# Fitting a minibinder to a C1q domain

Let us begin with a tyrosine. It sits on a strand of our target, a C1q domain-containing protein from Clupeoidei, and offers a partner both an aromatic ring to lean on and a hydroxyl to hydrogen bond with.

Here is the target: MMSLALEETVTSLEVRLRASEKTVEDQRGIIKELKEKQAEQAAVLKELKKEQEERRVSFSASLRELGDAGSMGPDEEESTLIYQHVITNIGGAYNPNTGVFKAPVKGVYQFTVFALGQGHGSTGTGVCLHRNGEHVVTAWSRQPSDRVSASNGTSLLLEEGDEVCVKLWPNSWVYDNDNHLTTFSGHLLFPM

And here is our starting minibinder, 63 residues long: SDKPWVVDFTFYQPDFVDGKLRPNVYTYYRSEEPSEEKILKLFERAKEVANGPFLKVKVYKRN

A model of the two together, with the target as the first chain:
């Protein structure tokens, strides 16, 4: 009678132990799956952070240094305009000593030019955007007097090391002073 | 830069934007150091559009 009661207790404990061992094994499987998912999520997050850092390319510059006022041109020849006053230059891809933007990564970039000039009967206000020495877009206008504004912009797919600059439009002029009236700007939209 | 030479002609004239009298600069870029003949030619261009007396010229090289 006591021996039978002991056998029943031992059997009940054995059943509970096996059930607990199965639960632990199932939990170990779940933990393994969660660790794998966590590793996948960490890899995705690392890649997203890398892509975000590559997007840090943005510049804007105006033509004249602070304290200066004046025009560039008119001239029959194209001239690269050196926008000397840096408003922003995140990523350092614009060089204010040469007037050249150099793409640090392959990607799609946005560029914008704004020009102001004095009105004149035969001299316009205009600039043009160049990529690797090739004309891309022109901003040009002419009024007989008063003030003239011209602007344009474009998106460009650039390879790493491609150069973008702005040239004075032939027989035209642009003006700037401390009000930053004539500007060149660009930024990376997305790397490719 | 492909045109590292700078020629600045400064005139004292009313600013066409705000009308204030100040030094106003007319700037030209060149690929080579400009000769005296070339500087005089550029000066005549600047004079055609200037609206006041000439103050000075400066010629210098930039990168």
């Amino acid at each position: 009678m006591m021996s039978l009661a002991l056998e029943e207790t031992v059997t009940s404990l054995e059943v509970r132990l096996r059930a607990s061992e199965k639960t632990v094994e199932d939990q170990r499987g779940i933990i393994k799956e969660l660790k794998e998912k966590q590793a996948e999520q960490a890899a995705v997050l690392k890649e997203l952070k890398k892509e975000q850092e590559e997007r840090r390319v943005s510049f804007s510059a105006s033509l004249r240094e602070l304290g200066d006022a004046g025009s560039m041109g008119p001239d029959e020849e194209e001239s690269t305009l050196i926008y000397q006053h840096v408003i922003t230059n995140i990523g350092g891809a614009y060089n204010p000593n040469t007037g050249v933007f150099k793409a640090p990564v392959k990607g799609v970039y946005q560029f914008t030019v704004f020009a102001l000039g004095q009105g004149h009967g035969s001299t316009g206000t205009g600039v043009c955007l160049h990529r690797n020495g090739e004309h891309v877009v022109t901003a040009w206008s002419r009024q007989p007097s008063d003030r003239v504004s011209a602007s344009n912009g474009t998106s460009l797919l650039l390879e790493e090391g491609d150069e973008v600059c702005v040239k004075l439009w032939p027989n035209s002029w642009v003006y700037d002073n401390d009000n930053h009236l004539t500007t060149f700007s660009g930024h990376l939209l997305f790397p490719m | 830069s492909d045109k590292p030479w700078v020629v600045d002609f400064t005139f004292y004239q009313p600013d066409f934007v705000d009308g204030k009298l100040r030094p106003n600069v007319y700037t030209y870029y060149r690929s080579e150091e400009p000769s005296e003949e070339k500087i005089l030619k550029l000066f005549e261009r600047a004079k055609e559009v200037a609206n006041g007396p000439f103050l000075k010229v400066k010629v210098y090289k930039r990168n």

Every structure and binding effect you will meet is computed, and none is measured.

Our tyrosine is the target's Y175, and the binder's D15, F16 and V17 gather around it. Nearby, the binder's second strand pairs with the target's backbone at A69, S71 and G73. Each round makes one or two substitutions in the best binder so far, which we call the current lead.

## Round 1: V to I at position 17

This loop substitution is predicted to be neutral. Valine rests against the target's Y175, and its backbone hydrogen bonds to R147. Isoleucine gives up both and touches the target's L181 instead. That looks like an even trade, and we keep valine.

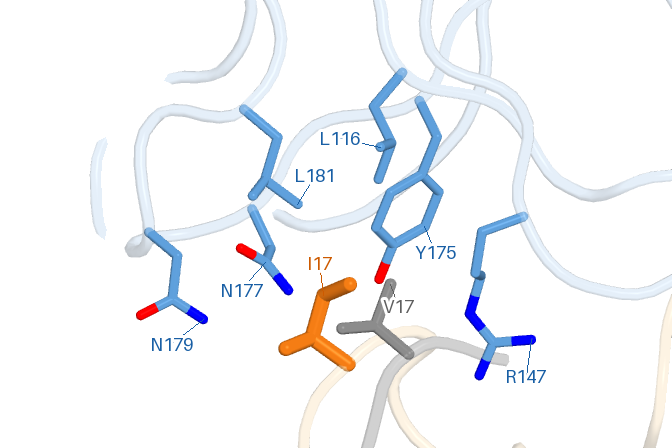
V to I at position 17, with the old side chain in gray, the new in orange, and target residues including R147, Y175 and L181 in blue. In every panel, a dashed line is a polar contact in that particular model; the text follows the consensus of the predictions, so the two can differ.

## Round 2: D to A at position 15

Alanine here, on the first strand, is predicted to be damaging. Aspartate hydrogen bonds to the target's Y175, which a methyl group cannot do. That loss may be the cause, but the variant has no reliable placement on the target for us to inspect. Aspartate stays.

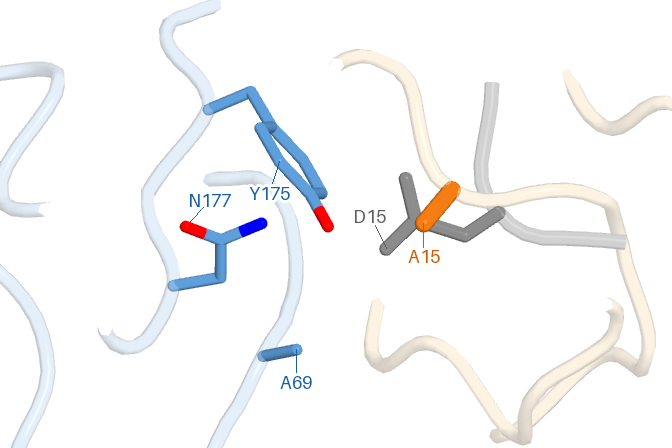
D to A at position 15, near the target's A69, Y175 and N177.

## Round 3: R to A at position 22 and Y to L at position 28

Together, these second-strand substitutions are predicted to be tolerated. Arginine only grazes the target's A69, and alanine makes no lasting contact. Leucine keeps the tyrosine's contact with the target's G73 and adds D75, while the binder's R30 reaches the target's E77. With no net gain, the current lead stands.

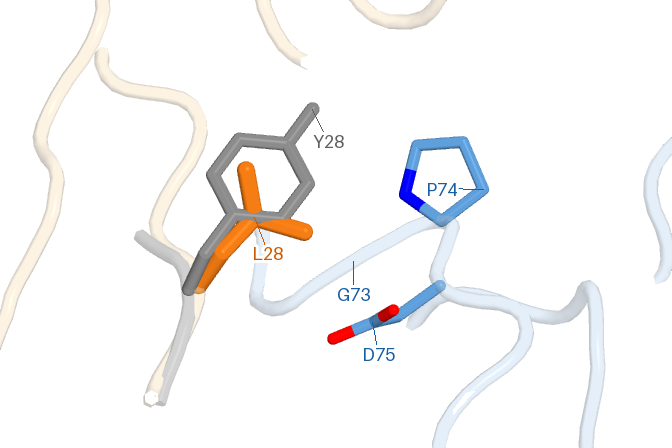
Y to L at position 28, beside the target's G73, P74 and D75.

## Round 4: Y to L at position 26

The prediction for this second-strand substitution is neutral. Tyrosine lies against the target's S71, whereas leucine meets W173. Contacts shift elsewhere too, and the binder's D15 loses its hydrogen bond to the target's Y175. Notice that this bond can go without an overall penalty, so it may not fully explain round 2. We keep tyrosine.

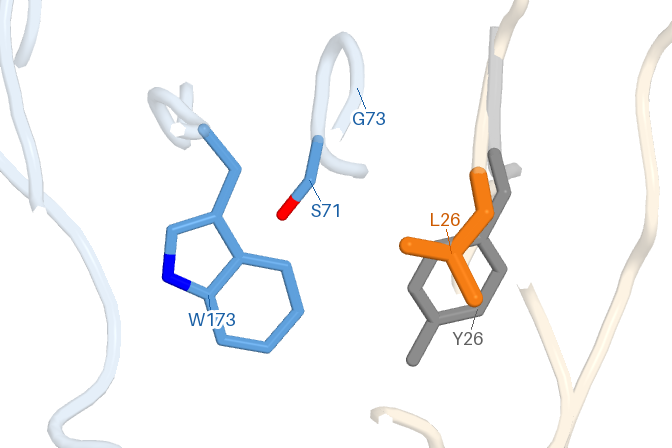
Y to L at position 26, with the target's S71, G73 and W173.

## Round 5: F to Y at position 16 and V to F at position 25

This pair is predicted to be tolerated, without improving on the current lead. In the loop, phenylalanine nestles among the target's G117, Q118, R147 and Y175; tyrosine keeps Q118, Y175 and the backbone hydrogen bond to R147. At position 25, the larger side chain adds the target's D68 and preserves the strand pairing. Neither is carried forward.

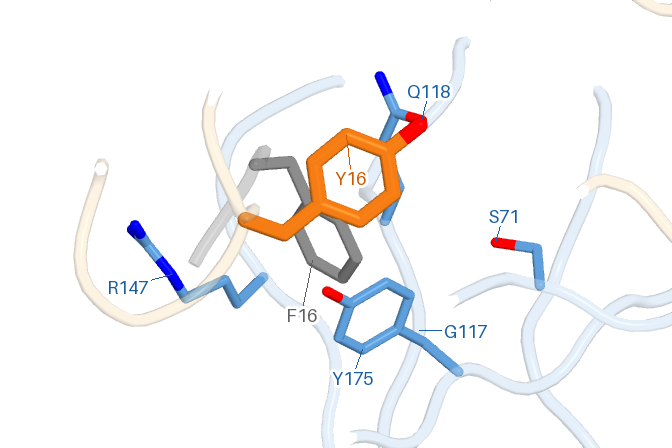
F to Y at position 16, among the target's G117, Q118, R147 and Y175.

## Round 6: D to Y at position 15

Tyrosine is predicted to be deleterious, and we set it aside. A bulky, uncharged ring replaces the small carboxylate that bonds to the target's Y175, and no trustworthy bound arrangement emerges. Tyrosine can hydrogen bond too, so that ability alone appears insufficient here.

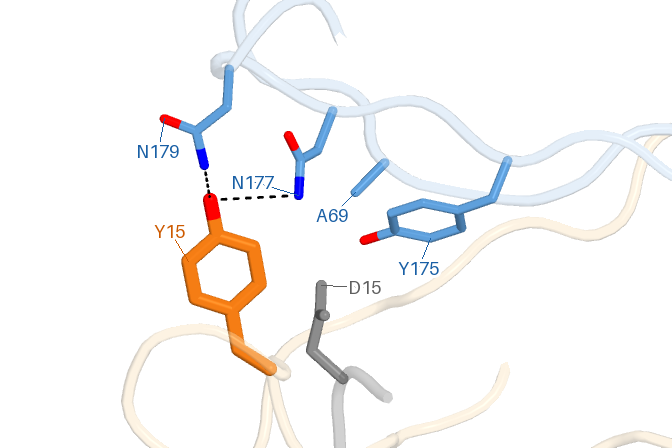
D to Y at position 15, near the target's Y175, N177 and N179.

## Round 7: R to L at position 22

This substitution is predicted to be damaging, so arginine remains. It only brushes the target's A69, yet with leucine the binder's position becomes uncertain. Remember that alanine is tolerated here as part of the pair in round 3. The contacts do not explain the difference.

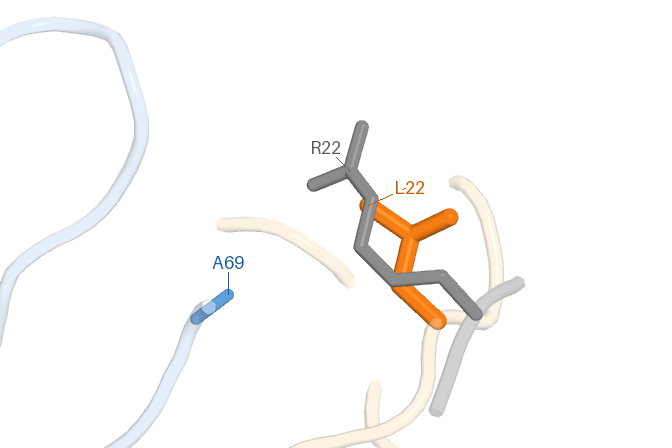
R to L at position 22, beside the target's A69.

## Round 8: D to E at position 15 and R to A at position 62

The combination is predicted to be deleterious and is dropped. Glutamate keeps the charge facing the target's Y175 but carries it one carbon farther out. Alanine removes a loop side chain that lies against the target's I82 and Q84. We have no dependable complex, and cannot assign the blame to either substitution.

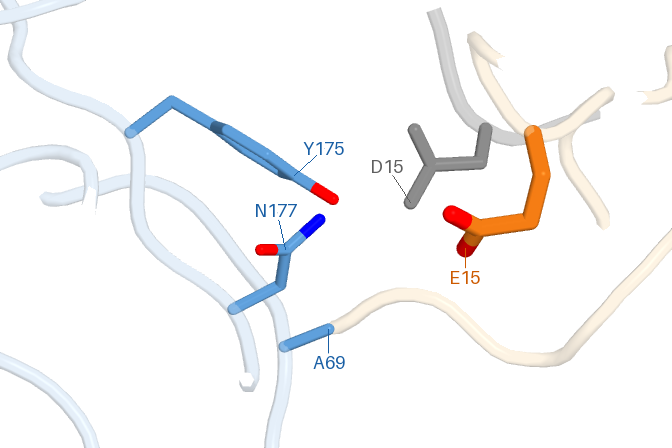
D to E at position 15, with the target's A69, Y175 and N177.

## Round 9: V to I at position 49

On the binder's helix, isoleucine is predicted to be neutral. Both side chains sit against the target's W173, and the extra carbon finds no new partner. Either seems an adequate hydrophobic match for the tryptophan ring, and valine stays.

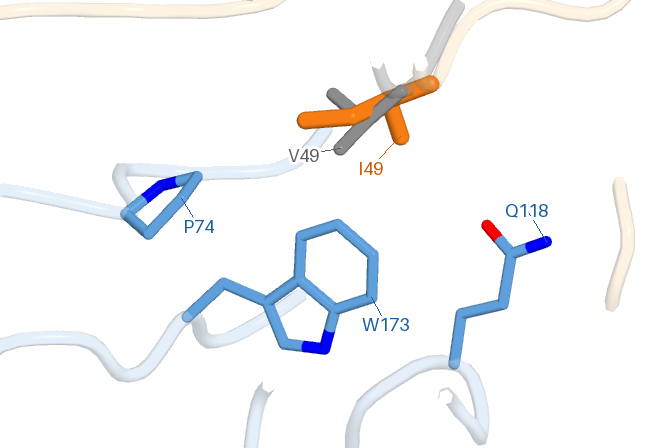
V to I at position 49, near the target's P74, Q118 and W173.

## Round 10: K to R at position 3

This loop substitution is predicted to be beneficial, and it enters the current lead. Lysine hydrogen bonds to the backbone of the target's E78. Arginine instead forms a salt bridge with E77, still touching S79. The binder's D2 and R62 also gain hydrogen bonds to the backbone of the target's T80. Arginine's broad charged group plausibly suits this acidic loop and helps settle both ends of the binder.

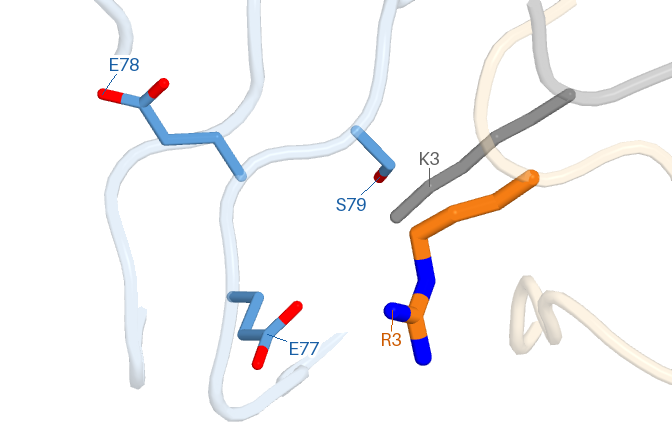
K to R at position 3, alongside the target's E77, E78 and S79.

## Round 11: F to L at position 16 and V to I at position 25

These two are predicted to be advantageous together, and we carry both forward. Leucine lets go of the target's G117 but holds Q118, R147 and Y175. Isoleucine preserves the strand pairing and the contacts with the target's R64, adding D68. Meanwhile, the binder's V17 loses the target's R147 and Y175. The branched side chains may simply fit better, though we cannot say which matters more.

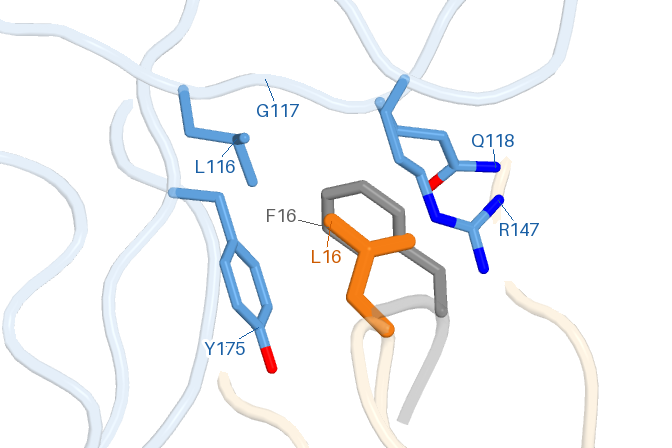
F to L at position 16, among the target's G117, Q118, R147 and Y175.

## Round 12: V to Y at position 49

Tyrosine is predicted to be tolerated. Where valine meets only the target's W173, the ring also reaches P74 and H120. Touching more of the target brings no clear advantage here, so the current lead keeps valine.

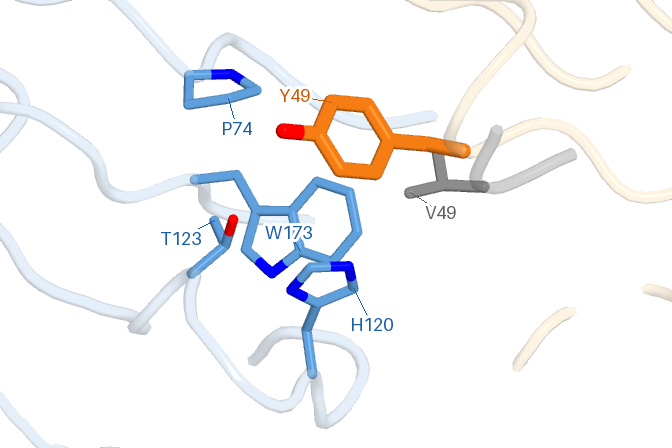
V to Y at position 49, with the target's P74, H120 and W173.

## Round 13: L to A at position 16

This substitution is predicted to be severely damaging. Alanine still touches the target's Y175 but loses Q118 and R147, including the backbone hydrogen bond. Farther away, the binder's D2 and R22 lose hydrogen bonds to the target's T80 and G67, respectively. Since phenylalanine, tyrosine and leucine are all accommodated, we can infer that this loop needs bulk to stay seated. Leucine remains.

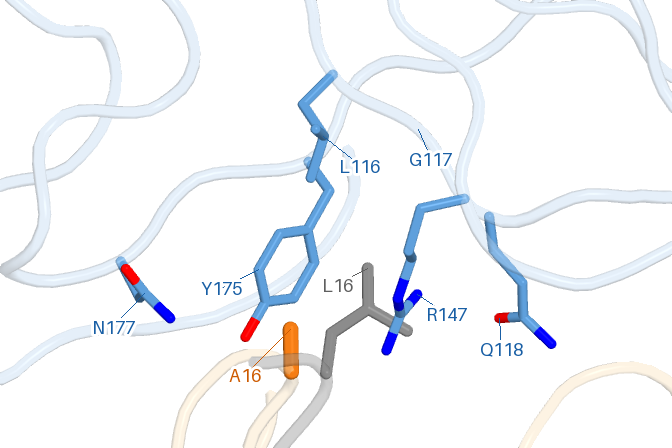
L to A at position 16, near the target's Q118, R147 and Y175.

## Round 14: R to G at position 22

Glycine is predicted to be deleterious. In the current lead, arginine now hydrogen bonds to the backbone of the target's G67 and rests on A69. Glycine holds neither, and its flexibility may also loosen the strand. The binder's N24 gains a hydrogen bond to the target's Y175, apparently too little to compensate. We keep arginine.

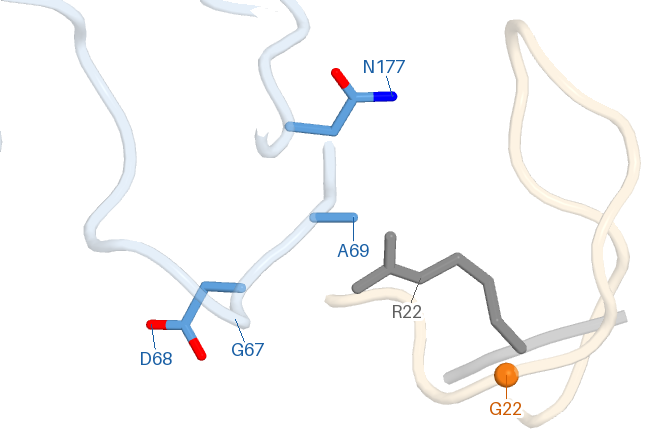
R to G at position 22, beside the target's G67, D68 and A69.

## Round 15: R to Q at position 22 and R to E at position 62

The prediction for this pair is strongly deleterious, and neither is kept. Glutamine loses the bond to the target's G67 and only skims A69 and Y175. Glutamate loses the bond to the target's T80 and scarcely reaches I82 and Q84. The salt bridge from the binder's R45 to the target's E76 also goes. Removing positive charge near an acidic surface may contribute, but we cannot separate the two effects.

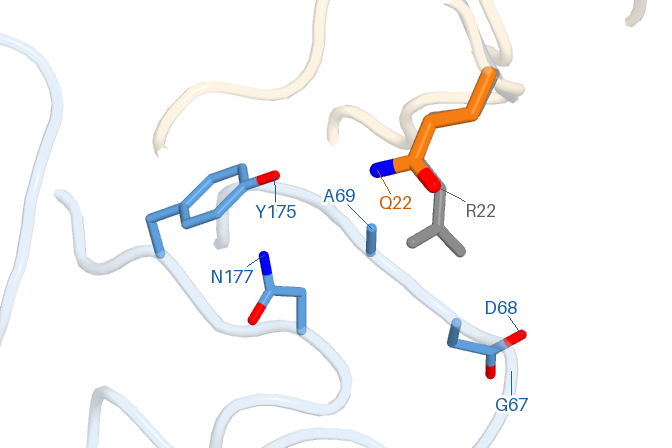
R to Q at position 22, with the target's G67, A69 and Y175.

## Round 16: D to S at position 15 and N to V at position 24

Together these are predicted to be highly damaging, so the current lead stands. Its aspartate hydrogen bonds to the target's Y175 and N177, whereas serine finds no stable partner. Position 24 makes only glancing contact before and after, and the binder's R22 lets go of the target's G67 and A69. Earlier rounds make us suspect the lost aspartate, although valine may share the blame.

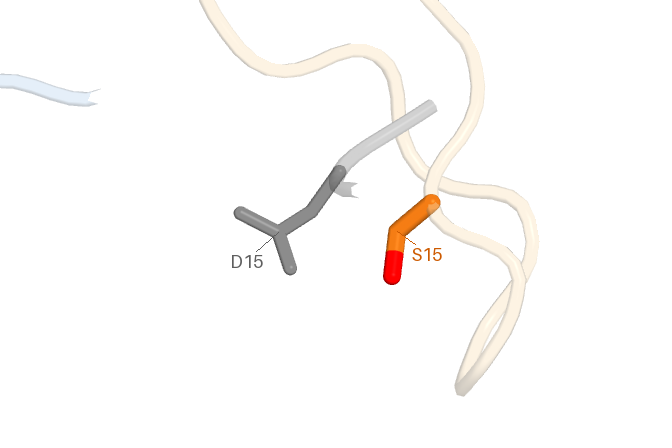
D to S at position 15, with the old binder superimposed on the new pose.

## Round 17: N to R at position 24 and I to V at position 25

This second-strand pair is predicted to be severely deleterious and is discarded. Asparagine lightly brushes the target's A69, G70 and Y175, while isoleucine lies against R64 and D68; the variant cannot be placed with any certainty. Valine supports the strand pairing in the starting design, so crowding by arginine is a reasonable guess, though it is never tested alone.

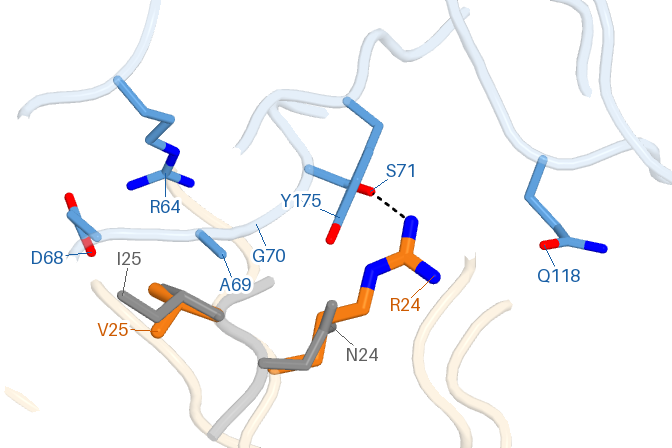
N to R at position 24 and I to V at position 25, near the target's R64, D68, A69, G70 and Y175.

## Round 18: Y to F at position 29

Removing this hydroxyl from the second strand is predicted to be beneficial, and phenylalanine joins the current lead. Both residues lie against the target's M72 and S79, with a backbone hydrogen bond to D75. Elsewhere, the binder's D2 settles against the target's S79 and T80. A less polar ring may suit the methionine better, but the unchanged local contacts leave the reason open.

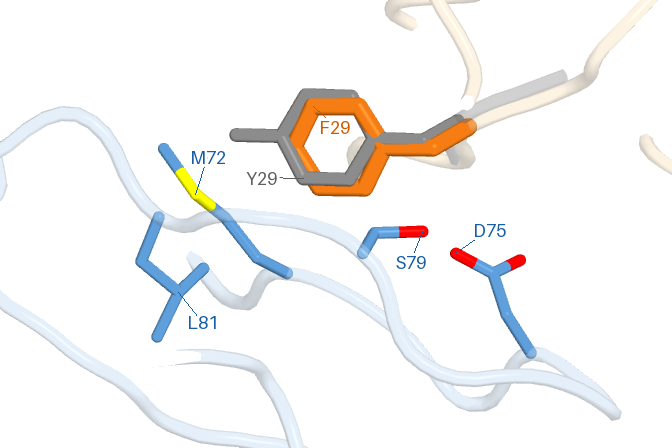
Y to F at position 29, among the target's M72, D75, S79 and L81.

## The resulting design and what the target wants

Our best design overall is this: SDRPWVVDFTFYQPDLVDGKLRPNIYTYFRSEEPSEEKILKLFERAKEVANGPFLKVKVYKRN

It carries K to R at position 3, F to L at position 16, V to I at position 25 and Y to F at position 29. Together, these conservative substitutions are predicted to be strongly advantageous over the start, and the interface is modelled with confidence.

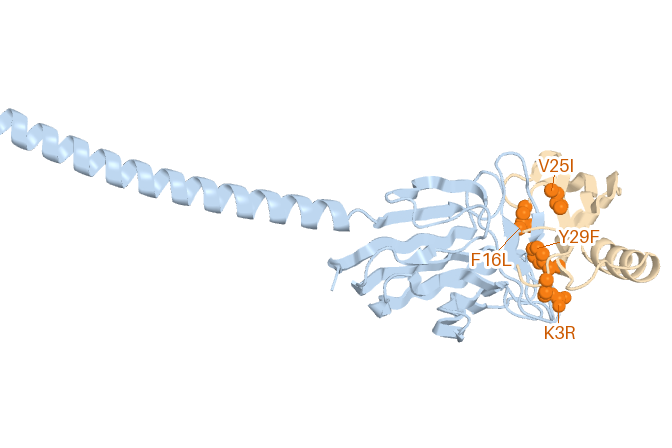
The final complex, with the target in pale blue, the binder in pale orange and the side chains that differ from the start as orange spheres.

So what should you take away? The predictions favor a binder strand whose positions 25 and 27 pair with the target's backbone at A69, S71 and G73. Along it, they favor a hydrophobic side chain at 25 and phenylalanine at 29, against the target's M72. Around the target's Y175, they favor aspartate at binder position 15 and a substantial hydrophobic residue at 16, with leucine doing best in the company of isoleucine at 25.

They also favor positive charge facing the target's acidic loop, D75 to E77, supplied by binder arginines at 3, 30 and 45, with those at 22 and 62 bonding to the target's backbone. Binder positions 17, 26, 28 and 49 accept the alternatives tried, without gain. What the predictions advise against is replacing the aspartate at 15, shrinking 16 to alanine, putting leucine or glycine at 22, making 22 neutral and 62 acidic together and, more tentatively, placing arginine at 24.